Client: The target is Pseudomonas ribosomal protein L7/L12, possibly a single domain.

Target: MHSDNPNYASENNLYAVWLDSVGPDLIAVIAAVRELTGLPFGDAKALVESAPVAIATEISKDTADWAKARLEQARAQASVRPS

Starting antibody Fv: VH: EVQLVESGGGLVQPGGSLRLSCAASGFTISNSLMNWVRQAPGKGLEWVGEILNEALKYTTHYAESVKGRFTISRDDSKNSLYLQMNSLKTEDTAVYYCARGPNIGLSKPEPGVHKDPWGQGTTVTVSS VL: DIVMTQTPLSLSVTPGQPASISCKSSQSALGRFGNMYLNWVLQKPGQSPQRLIYEVSKRDSGVPDRFSGSGSGTDFTLKISRVEAEDVGVYYCMQRGQGTTFGQGTKLEIK

A model of the two together, with the target as the first chain:
Amino acid sequence: MHSDNPNYASENNLYAVWLDSVGPDLIAVIAAVRELTGLPFGDAKALVESAPVAIATEISKDTADWAKARLEQARAQASVRPS
Amino acid sequence: EVQLVESGGGLVQPGGSLRLSCAASGFTISNSLMNWVRQAPGKGLEWVGEILNEALKYTTHYAESVKGRFTISRDDSKNSLYLQMNSLKTEDTAVYYCARGPNIGLSKPEPGVHKDPWGQGTTVTVSS
Amino acid sequence: DIVMTQTPLSLSVTPGQPASISCKSSQSALGRFGNMYLNWVLQKPGQSPQRLIYEVSKRDSGVPDRFSGSGSGTDFTLKISRVEAEDVGVYYCMQRGQGTTFGQGTKLEIK
């Protein structure tokens, strides 16, 4: 969706997607993080177990929103923050 | 301003060793995965290897052509990246760049940067 | 390892005409949801590389709108709608989701 900014300058702003908490299904969250980051399983597991943690930073808002939705599908709590 | 500055290049004989440094300023490397990239004269860009951040246990990965001979390290307190090159071969002759990878697994959130810097590189010449 | 394959390796273009560069990865570098670490860089003669496009299609600050990136999955394209003299150099696609790997480069020259 478009921002309220009429010149869409926010597409040049960068964001972070955070895993705020893992929720009840650790394996599903690890799978989501692997899909989002490309990390091997062991690295993705270590990352997930260090929550709350930024999964990725310096990404566009639409990518961050998409990643947040993916983490929420795995029943994690996730947020998008400016980077 | 955001900068990466490579240093330590020079002329070295085959079989020799050299240690390259990369100093970052204007941003903190501690959250970033960091890479070494090289460019042989008249050739394209070639990935040399990477070192992950603290959250990912500083794991390293290398191109097959340098595995066992090159070692990447970092010192986040000095905002610096290093490449130890041993058993150098003439085919290692190149300009060496350090480069930021993505910022993944931030245990301590910090502001990102909006620009992806490349330094001027440091030249390594391996010749007898 | 992810192999990035560019075509063509060399282009000679009349000023004002379009150019198109293709990049194909041997596998998806960024998982099934995204291309967020697929970049295009330009190395002008005698200079260090500079990023033009990040996340497949996002122009970096100061990059003219005649540059556009597109693609998904394993197939990506950089287009220049009207080539200008300052566009000469070597264009690389790169992925940075799992290490950093580059295409072979495409040298753009002016006719």

Consultant: All structures and binding effects here are computed from modelled interfaces, not measured.

Client: Take H:p.Leu106Tyr, with H: and L: marking the antibody's heavy and light chains, each numbered sequentially. This CDR-H3 leucine rests on target Ala54 and Thr57, sharing a backbone hydrogen bond with Ala54.

Consultant: The candidate ranks about level, so the start remains our baseline. Tyrosine keeps those contacts and reaches target Trp18, but H:Pro109 loses Trp18, perhaps making an even trade.

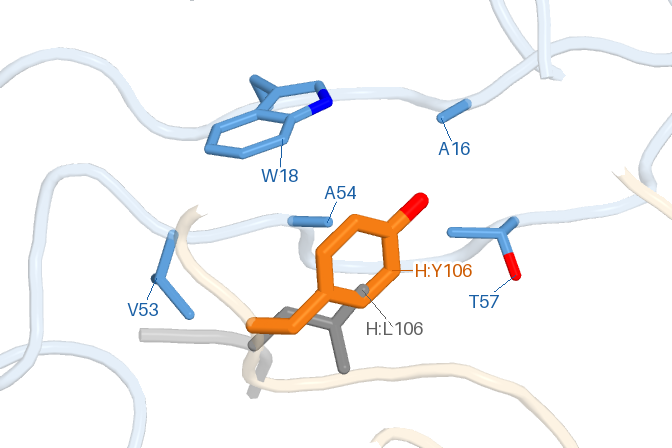
H:p.Leu106Tyr, old side chain gray and new orange, with target Trp18, Ala54 and Thr57 in blue. Here and below, any dashes link polar atoms that lie close in one sampled model; the text follows the consensus of the predictions, so the two can differ.

Client: What about H:p.Ala55Val? This CDR-H2 alanine has no steady target contact.

Consultant: It ranks higher and becomes the baseline. Valine grazes Ala46, Leu47 and Ser50 on a target helix, while L:Met36 loses target Leu36. The extra nonpolar surface may help, though such light contacts explain little.

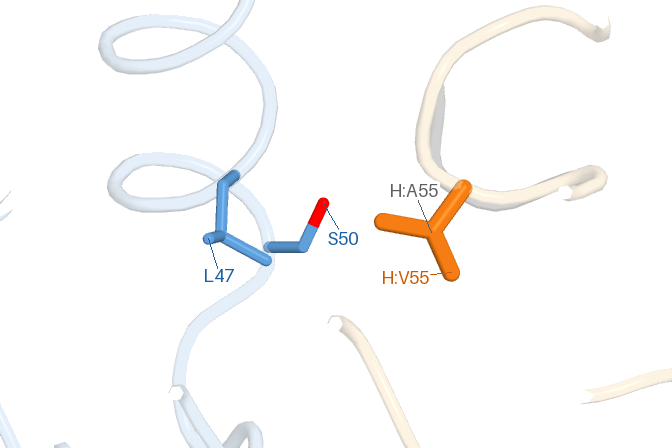
H:p.Ala55Val beside target Leu47 and Ser50.

Client: L:p.Glu55Phe replaces a CDR-L2 glutamate that hydrogen-bonds to target Ser60 and Thr63, near the similarly charged Asp62.

Consultant: That candidate is predicted to bind more weakly. The pose shifts, phenylalanine settles against target Leu14 and Glu58, and H:Ile104 leaves target Thr37. The lost hydrogen bonds probably outweigh any relief from charge repulsion.

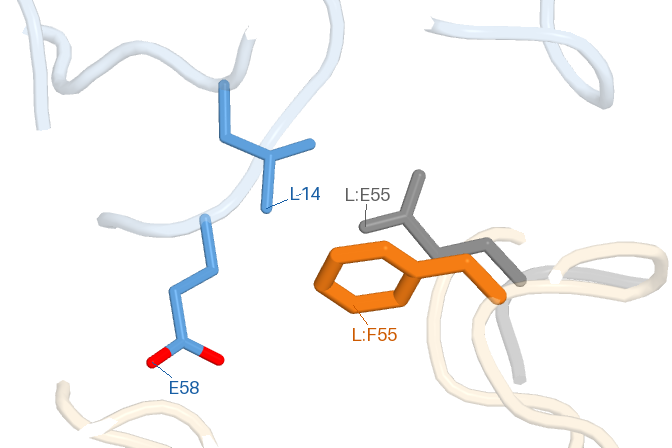
L:p.Glu55Phe near target Leu14 and Glu58, with the old binder overlaid on the new pose.

Client: And H:p.Ile104Asn? The isoleucine lies against target Thr37 and Leu47.

Consultant: Binding becomes far less likely, by the model, and no reliable pose emerges. Asparagine is similar in size but polar, so this patch probably needs a hydrophobic partner.

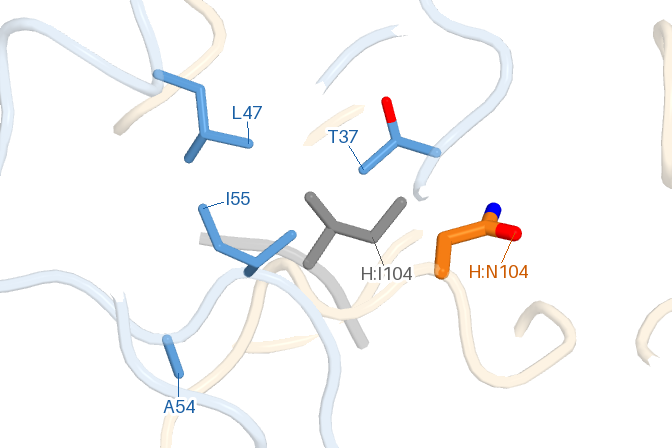
H:p.Ile104Asn overlaid on the earlier pose, near target Thr37 and Leu47.

Client: In CDR-L1, L:p.Arg32Leu comes with L:p.Met36Leu. The arginine touches target Trp66, the methionine target Thr63.

Consultant: Together they are predicted to be harmless, but the baseline stays. Both contacts survive, L:Leu36 adds target Ile59, and L:Tyr37 loses a hydrogen bond to target Leu36's backbone. Packing against the tryptophan apparently needs no positive charge.

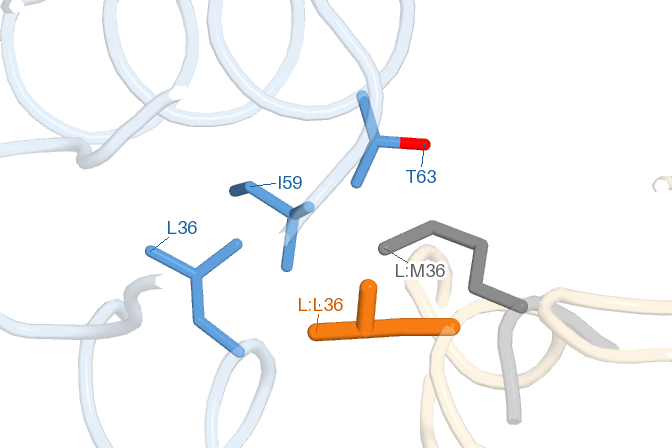
L:p.Met36Leu among target Leu36, Ile59 and Thr63.

Client: How does H:p.Asn103Gly fare? The asparagine hydrogen-bonds to target Thr57 and Glu58, and also pairs backbones with Thr57.

Consultant: It ranks lower, with no dependable placement. Glycine removes the side-chain hydrogen bonds and may loosen the loop where it meets the target strand.

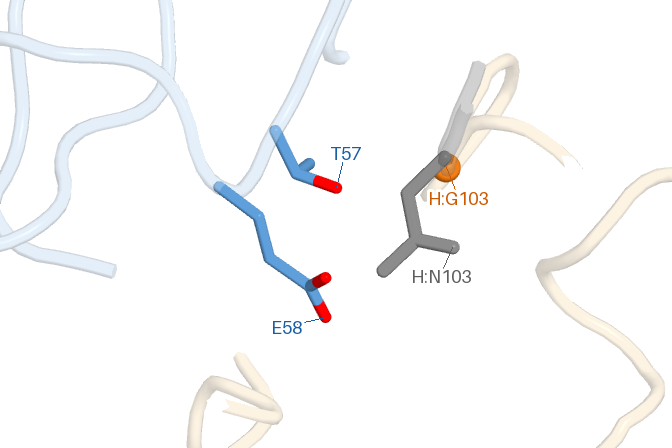
H:p.Asn103Gly opposite target Thr57 and Glu58.

Client: What of L:p.Glu55Tyr, replacing the glutamate bonded to target Ser60 and Thr63?

Consultant: The change is predicted to be harmful, and the pose is uncertain. Despite its hydroxyl, tyrosine, like phenylalanine, probably cannot reproduce the carboxylate's hydrogen bonding.

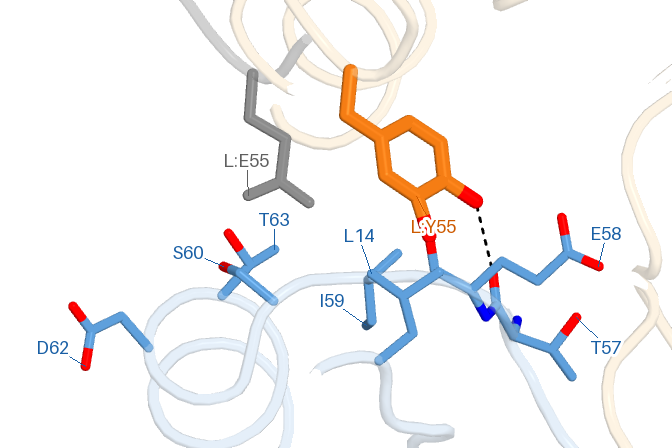
L:p.Glu55Tyr near target Ser60, Asp62 and Thr63.

Client: H:p.Ser30Gly alters a CDR-H1 serine with no consistent target contact.

Consultant: The ranking hardly moves, so serine stays. Glycine finds no partner either, as expected away from the interface.

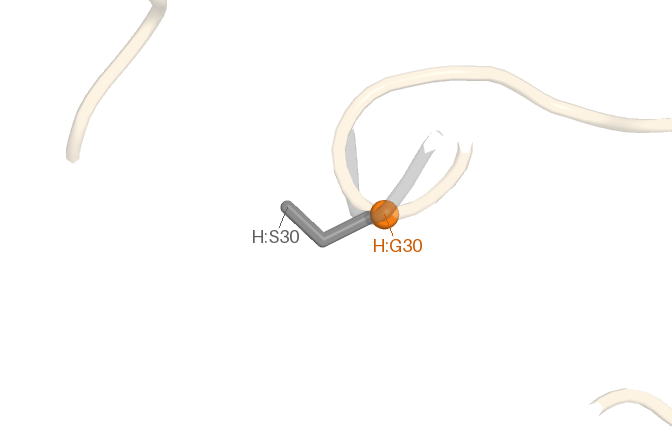
H:p.Ser30Gly, with no target residue close enough to draw.

Client: Consider H:p.Gly105Phe with H:p.Val113Tyr. Through their backbones, the glycine hydrogen-bonds to target Ala54 and the valine to target Glu58.

Consultant: The pair is predicted to destabilize the complex severely, leaving no trustworthy pose. A ring replacing glycine could obstruct the close approach of the backbones, but this candidate cannot apportion blame.

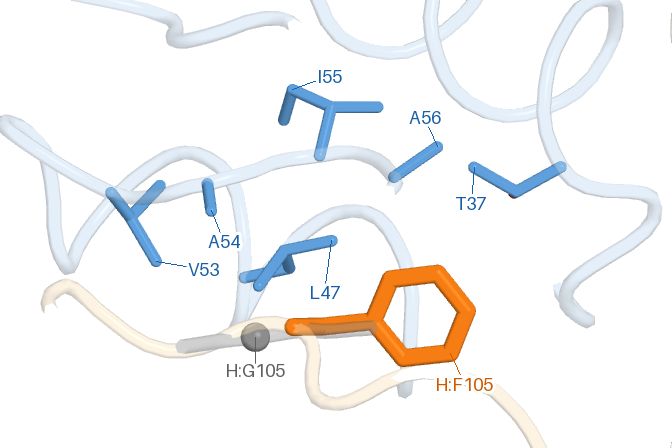
H:p.Gly105Phe near target Leu47, Ala54 and Ile55.

Client: And L:p.Tyr54Gln? This framework tyrosine just brushes target Asn12 and Leu14.

Consultant: It ranks alongside the baseline and is not kept. Glutamine skims target Glu58, and L:Tyr37 loses its bond to target Leu36. Such glancing contacts probably contribute little.

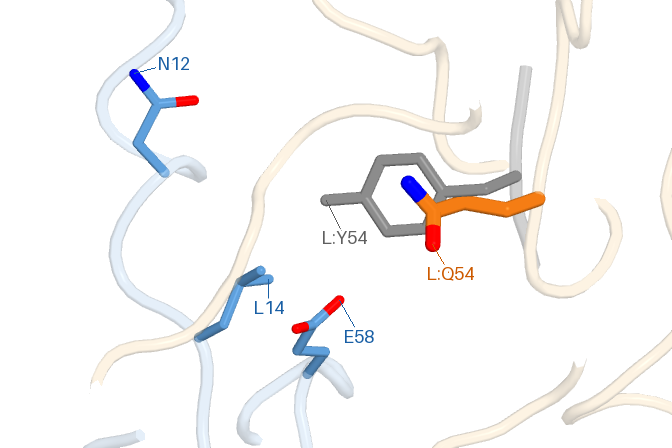
L:p.Tyr54Gln with target Asn12, Leu14 and Glu58.

Client: H:p.Gly112Tyr replaces a CDR-H3 glycine in faint contact with target Glu58 and Ser83.

Consultant: By the model, this candidate is less likely to bind, and its placement is unresolved. The ring may be too bulky for this part of the loop.

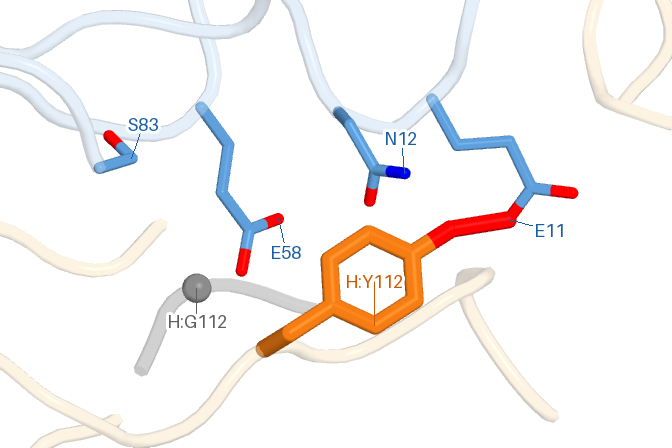
H:p.Gly112Tyr near target Asn12, Glu58 and Ser83.

Client: What does H:p.Leu106Val do? The leucine pairs backbones with target Ala54 and leans on Thr57.

Consultant: The candidate is predicted to bind far more tightly and becomes the baseline. Valine retains both contacts, H:Val55 now sits against target Leu47, and L:Tyr37 loses its bond to target Leu36. The contacts hardly explain so large a gain. Beta-branched valine favors an extended backbone, so it may support strand pairing better than leucine or tyrosine here.

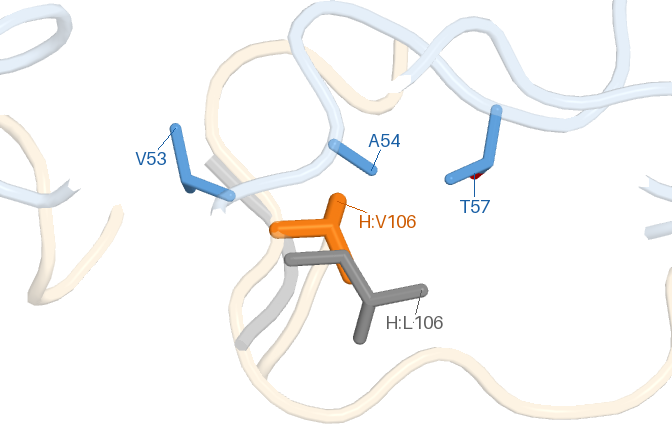
H:p.Leu106Val alongside target Val53, Ala54 and Thr57.

Client: Next is H:p.Gly112Thr with L:p.Arg32Met. The glycine now shares a backbone hydrogen bond with target Ser83, and the arginine rests on target Trp66.

Consultant: The combination is predicted to be helpful, and both changes enter the baseline. Threonine contacts target Leu14 and Glu58 and bonds to Ser83's backbone, while H:His114 loses Leu14. Methionine keeps target Trp66. Compact threonine may add packing where tyrosine seems too large, but neither change is assessed alone.

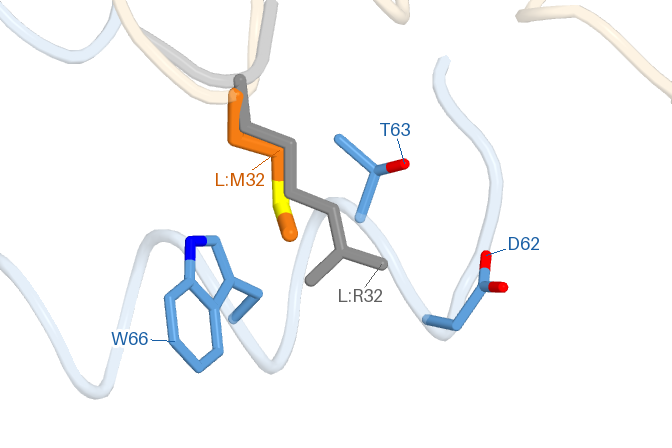
L:p.Arg32Met beside target Asp62, Thr63 and Trp66.

Client: How about H:p.Gly105Arg? The glycine's backbone now bonds to those of target Ala54 and Ile55.

Consultant: It ranks far lower, without a credible pose. Even a flexible side chain probably crowds the paired backbones.

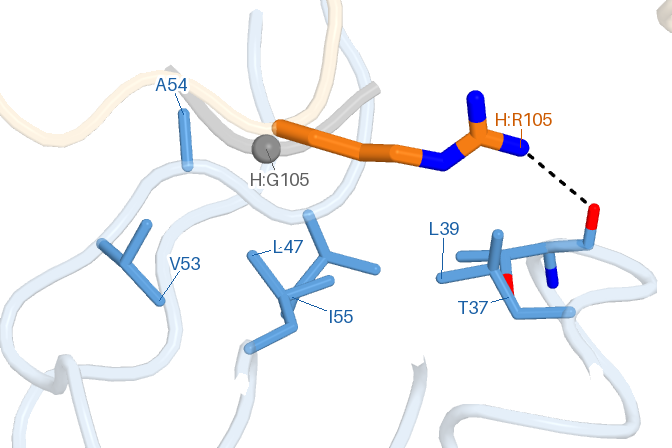
H:p.Gly105Arg near target Leu47, Ala54 and Ile55.

Client: L:p.Met36Ile accompanies L:p.Tyr54Phe. The methionine touches target Ile59 and Thr63, the tyrosine target Leu14.

Consultant: Predicted binding is about the same, and neither is kept. Isoleucine holds target Thr63 and trades Ile59 for Trp66, while phenylalanine retains Leu14. Nonpolar packing seems sufficient at both positions.

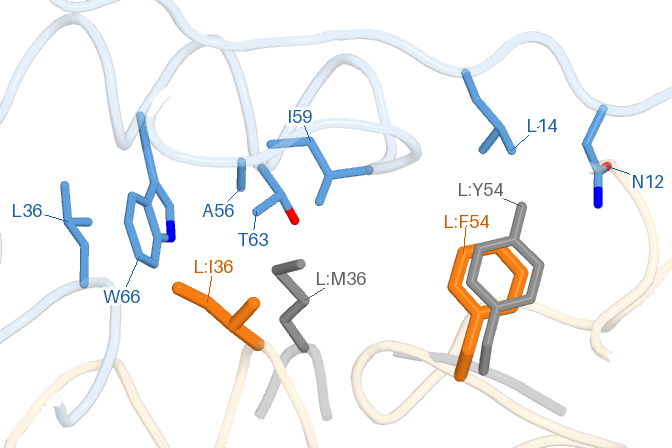
L:p.Met36Ile and L:p.Tyr54Phe with target Leu14, Ile59, Thr63 and Trp66.

Client: And H:p.Val113Ile, where valine's backbone bonds to target Glu58?

Consultant: It is predicted to be harmless, leaving the baseline as it is. The bond persists, presumably because it does not involve the side chain.

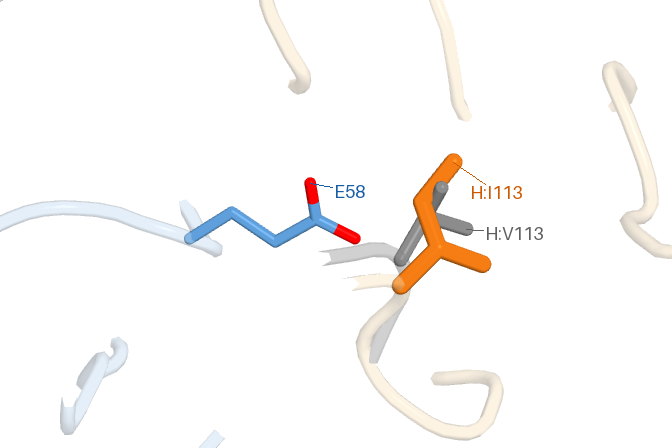
H:p.Val113Ile next to target Glu58.

Client: What happens with H:p.Gly105Val, at the glycine paired with target Ala54 and Ile55?

Consultant: Much weaker binding is predicted, with no settled pose. Taken with arginine, valine suggests that this position has little room for a side chain, or needs backbone angles that favor glycine.

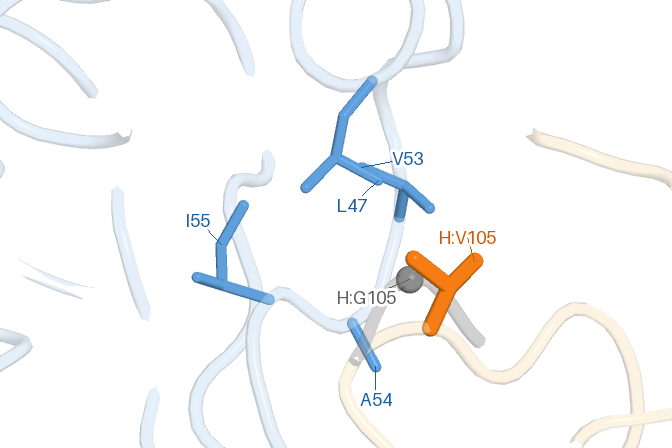
H:p.Gly105Val facing target Val53, Ala54 and Ile55.

Client: L:p.Val56Ala in CDR-L2 comes with L:p.Arg96Lys in CDR-L3. Neither original residue steadily touches the target.

Consultant: The pair ranks about level and is not carried forward. The replacements make no lasting contact either, which probably explains the indifference.

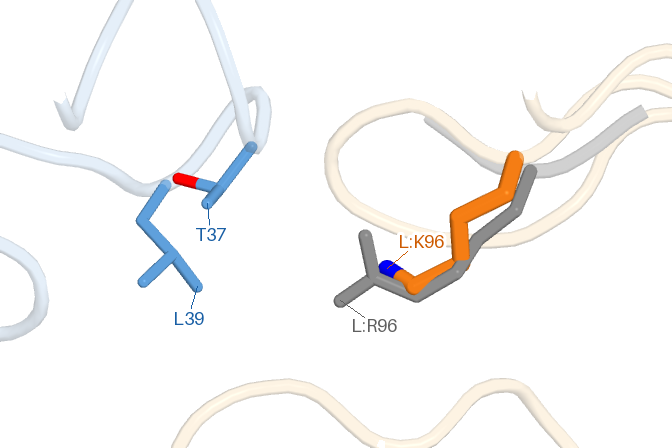
L:p.Arg96Lys with target Thr37 and Leu39.

Client: Which candidate is best overall?

Consultant: The one carrying H:p.Ala55Val, H:p.Leu106Val, H:p.Gly112Thr and L:p.Arg32Met. It ranks far higher than the start, and its interface is confidently predicted.

Final design: VH: EVQLVESGGGLVQPGGSLRLSCAASGFTISNSLMNWVRQAPGKGLEWVGEILNEVLKYTTHYAESVKGRFTISRDDSKNSLYLQMNSLKTEDTAVYYCARGPNIGVSKPEPTVHKDPWGQGTTVTVSS VL: DIVMTQTPLSLSVTPGQPASISCKSSQSALGMFGNMYLNWVLQKPGQSPQRLIYEVSKRDSGVPDRFSGSGSGTDFTLKISRVEAEDVGVYYCMQRGQGTTFGQGTKLEIK

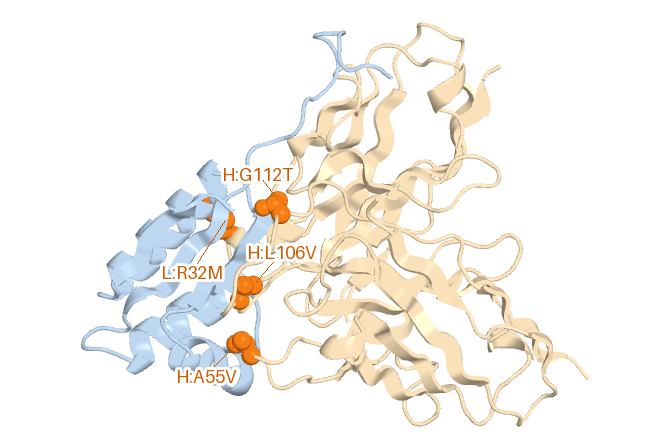
The final complex, target pale blue and binder pale orange, with side chains differing from the start as orange spheres.

Client: What does this target want from a binder?

Consultant: The predictions favor a CDR-H3 that pairs backbones with the target strand from Ala54 to Thr57. That means hydrogen-bonding H:Asn103, hydrophobic H:Ile104, tiny H:Gly105 and beta-branched H:Val106. Nearby, target Glu58 takes a salt bridge from H:Arg100, a backbone hydrogen bond from H:Val113 and packing from compact H:Thr112.

Around that core, they favor nonpolar side chains against the target's helices: H:Val55 and H:Leu56 on Leu47, L:Met32 on Trp66, and L:Phe33 and L:Met36 on Thr63. L:Glu55 supplies hydrogen bonds to target Ser60 and Thr63, while L:Lys58 pairs with target Asp62.

They argue against enlarging H:Gly105, making H:Ile104 polar, stripping the side chain from H:Asn103, or placing aromatic rings at H:112 or L:55.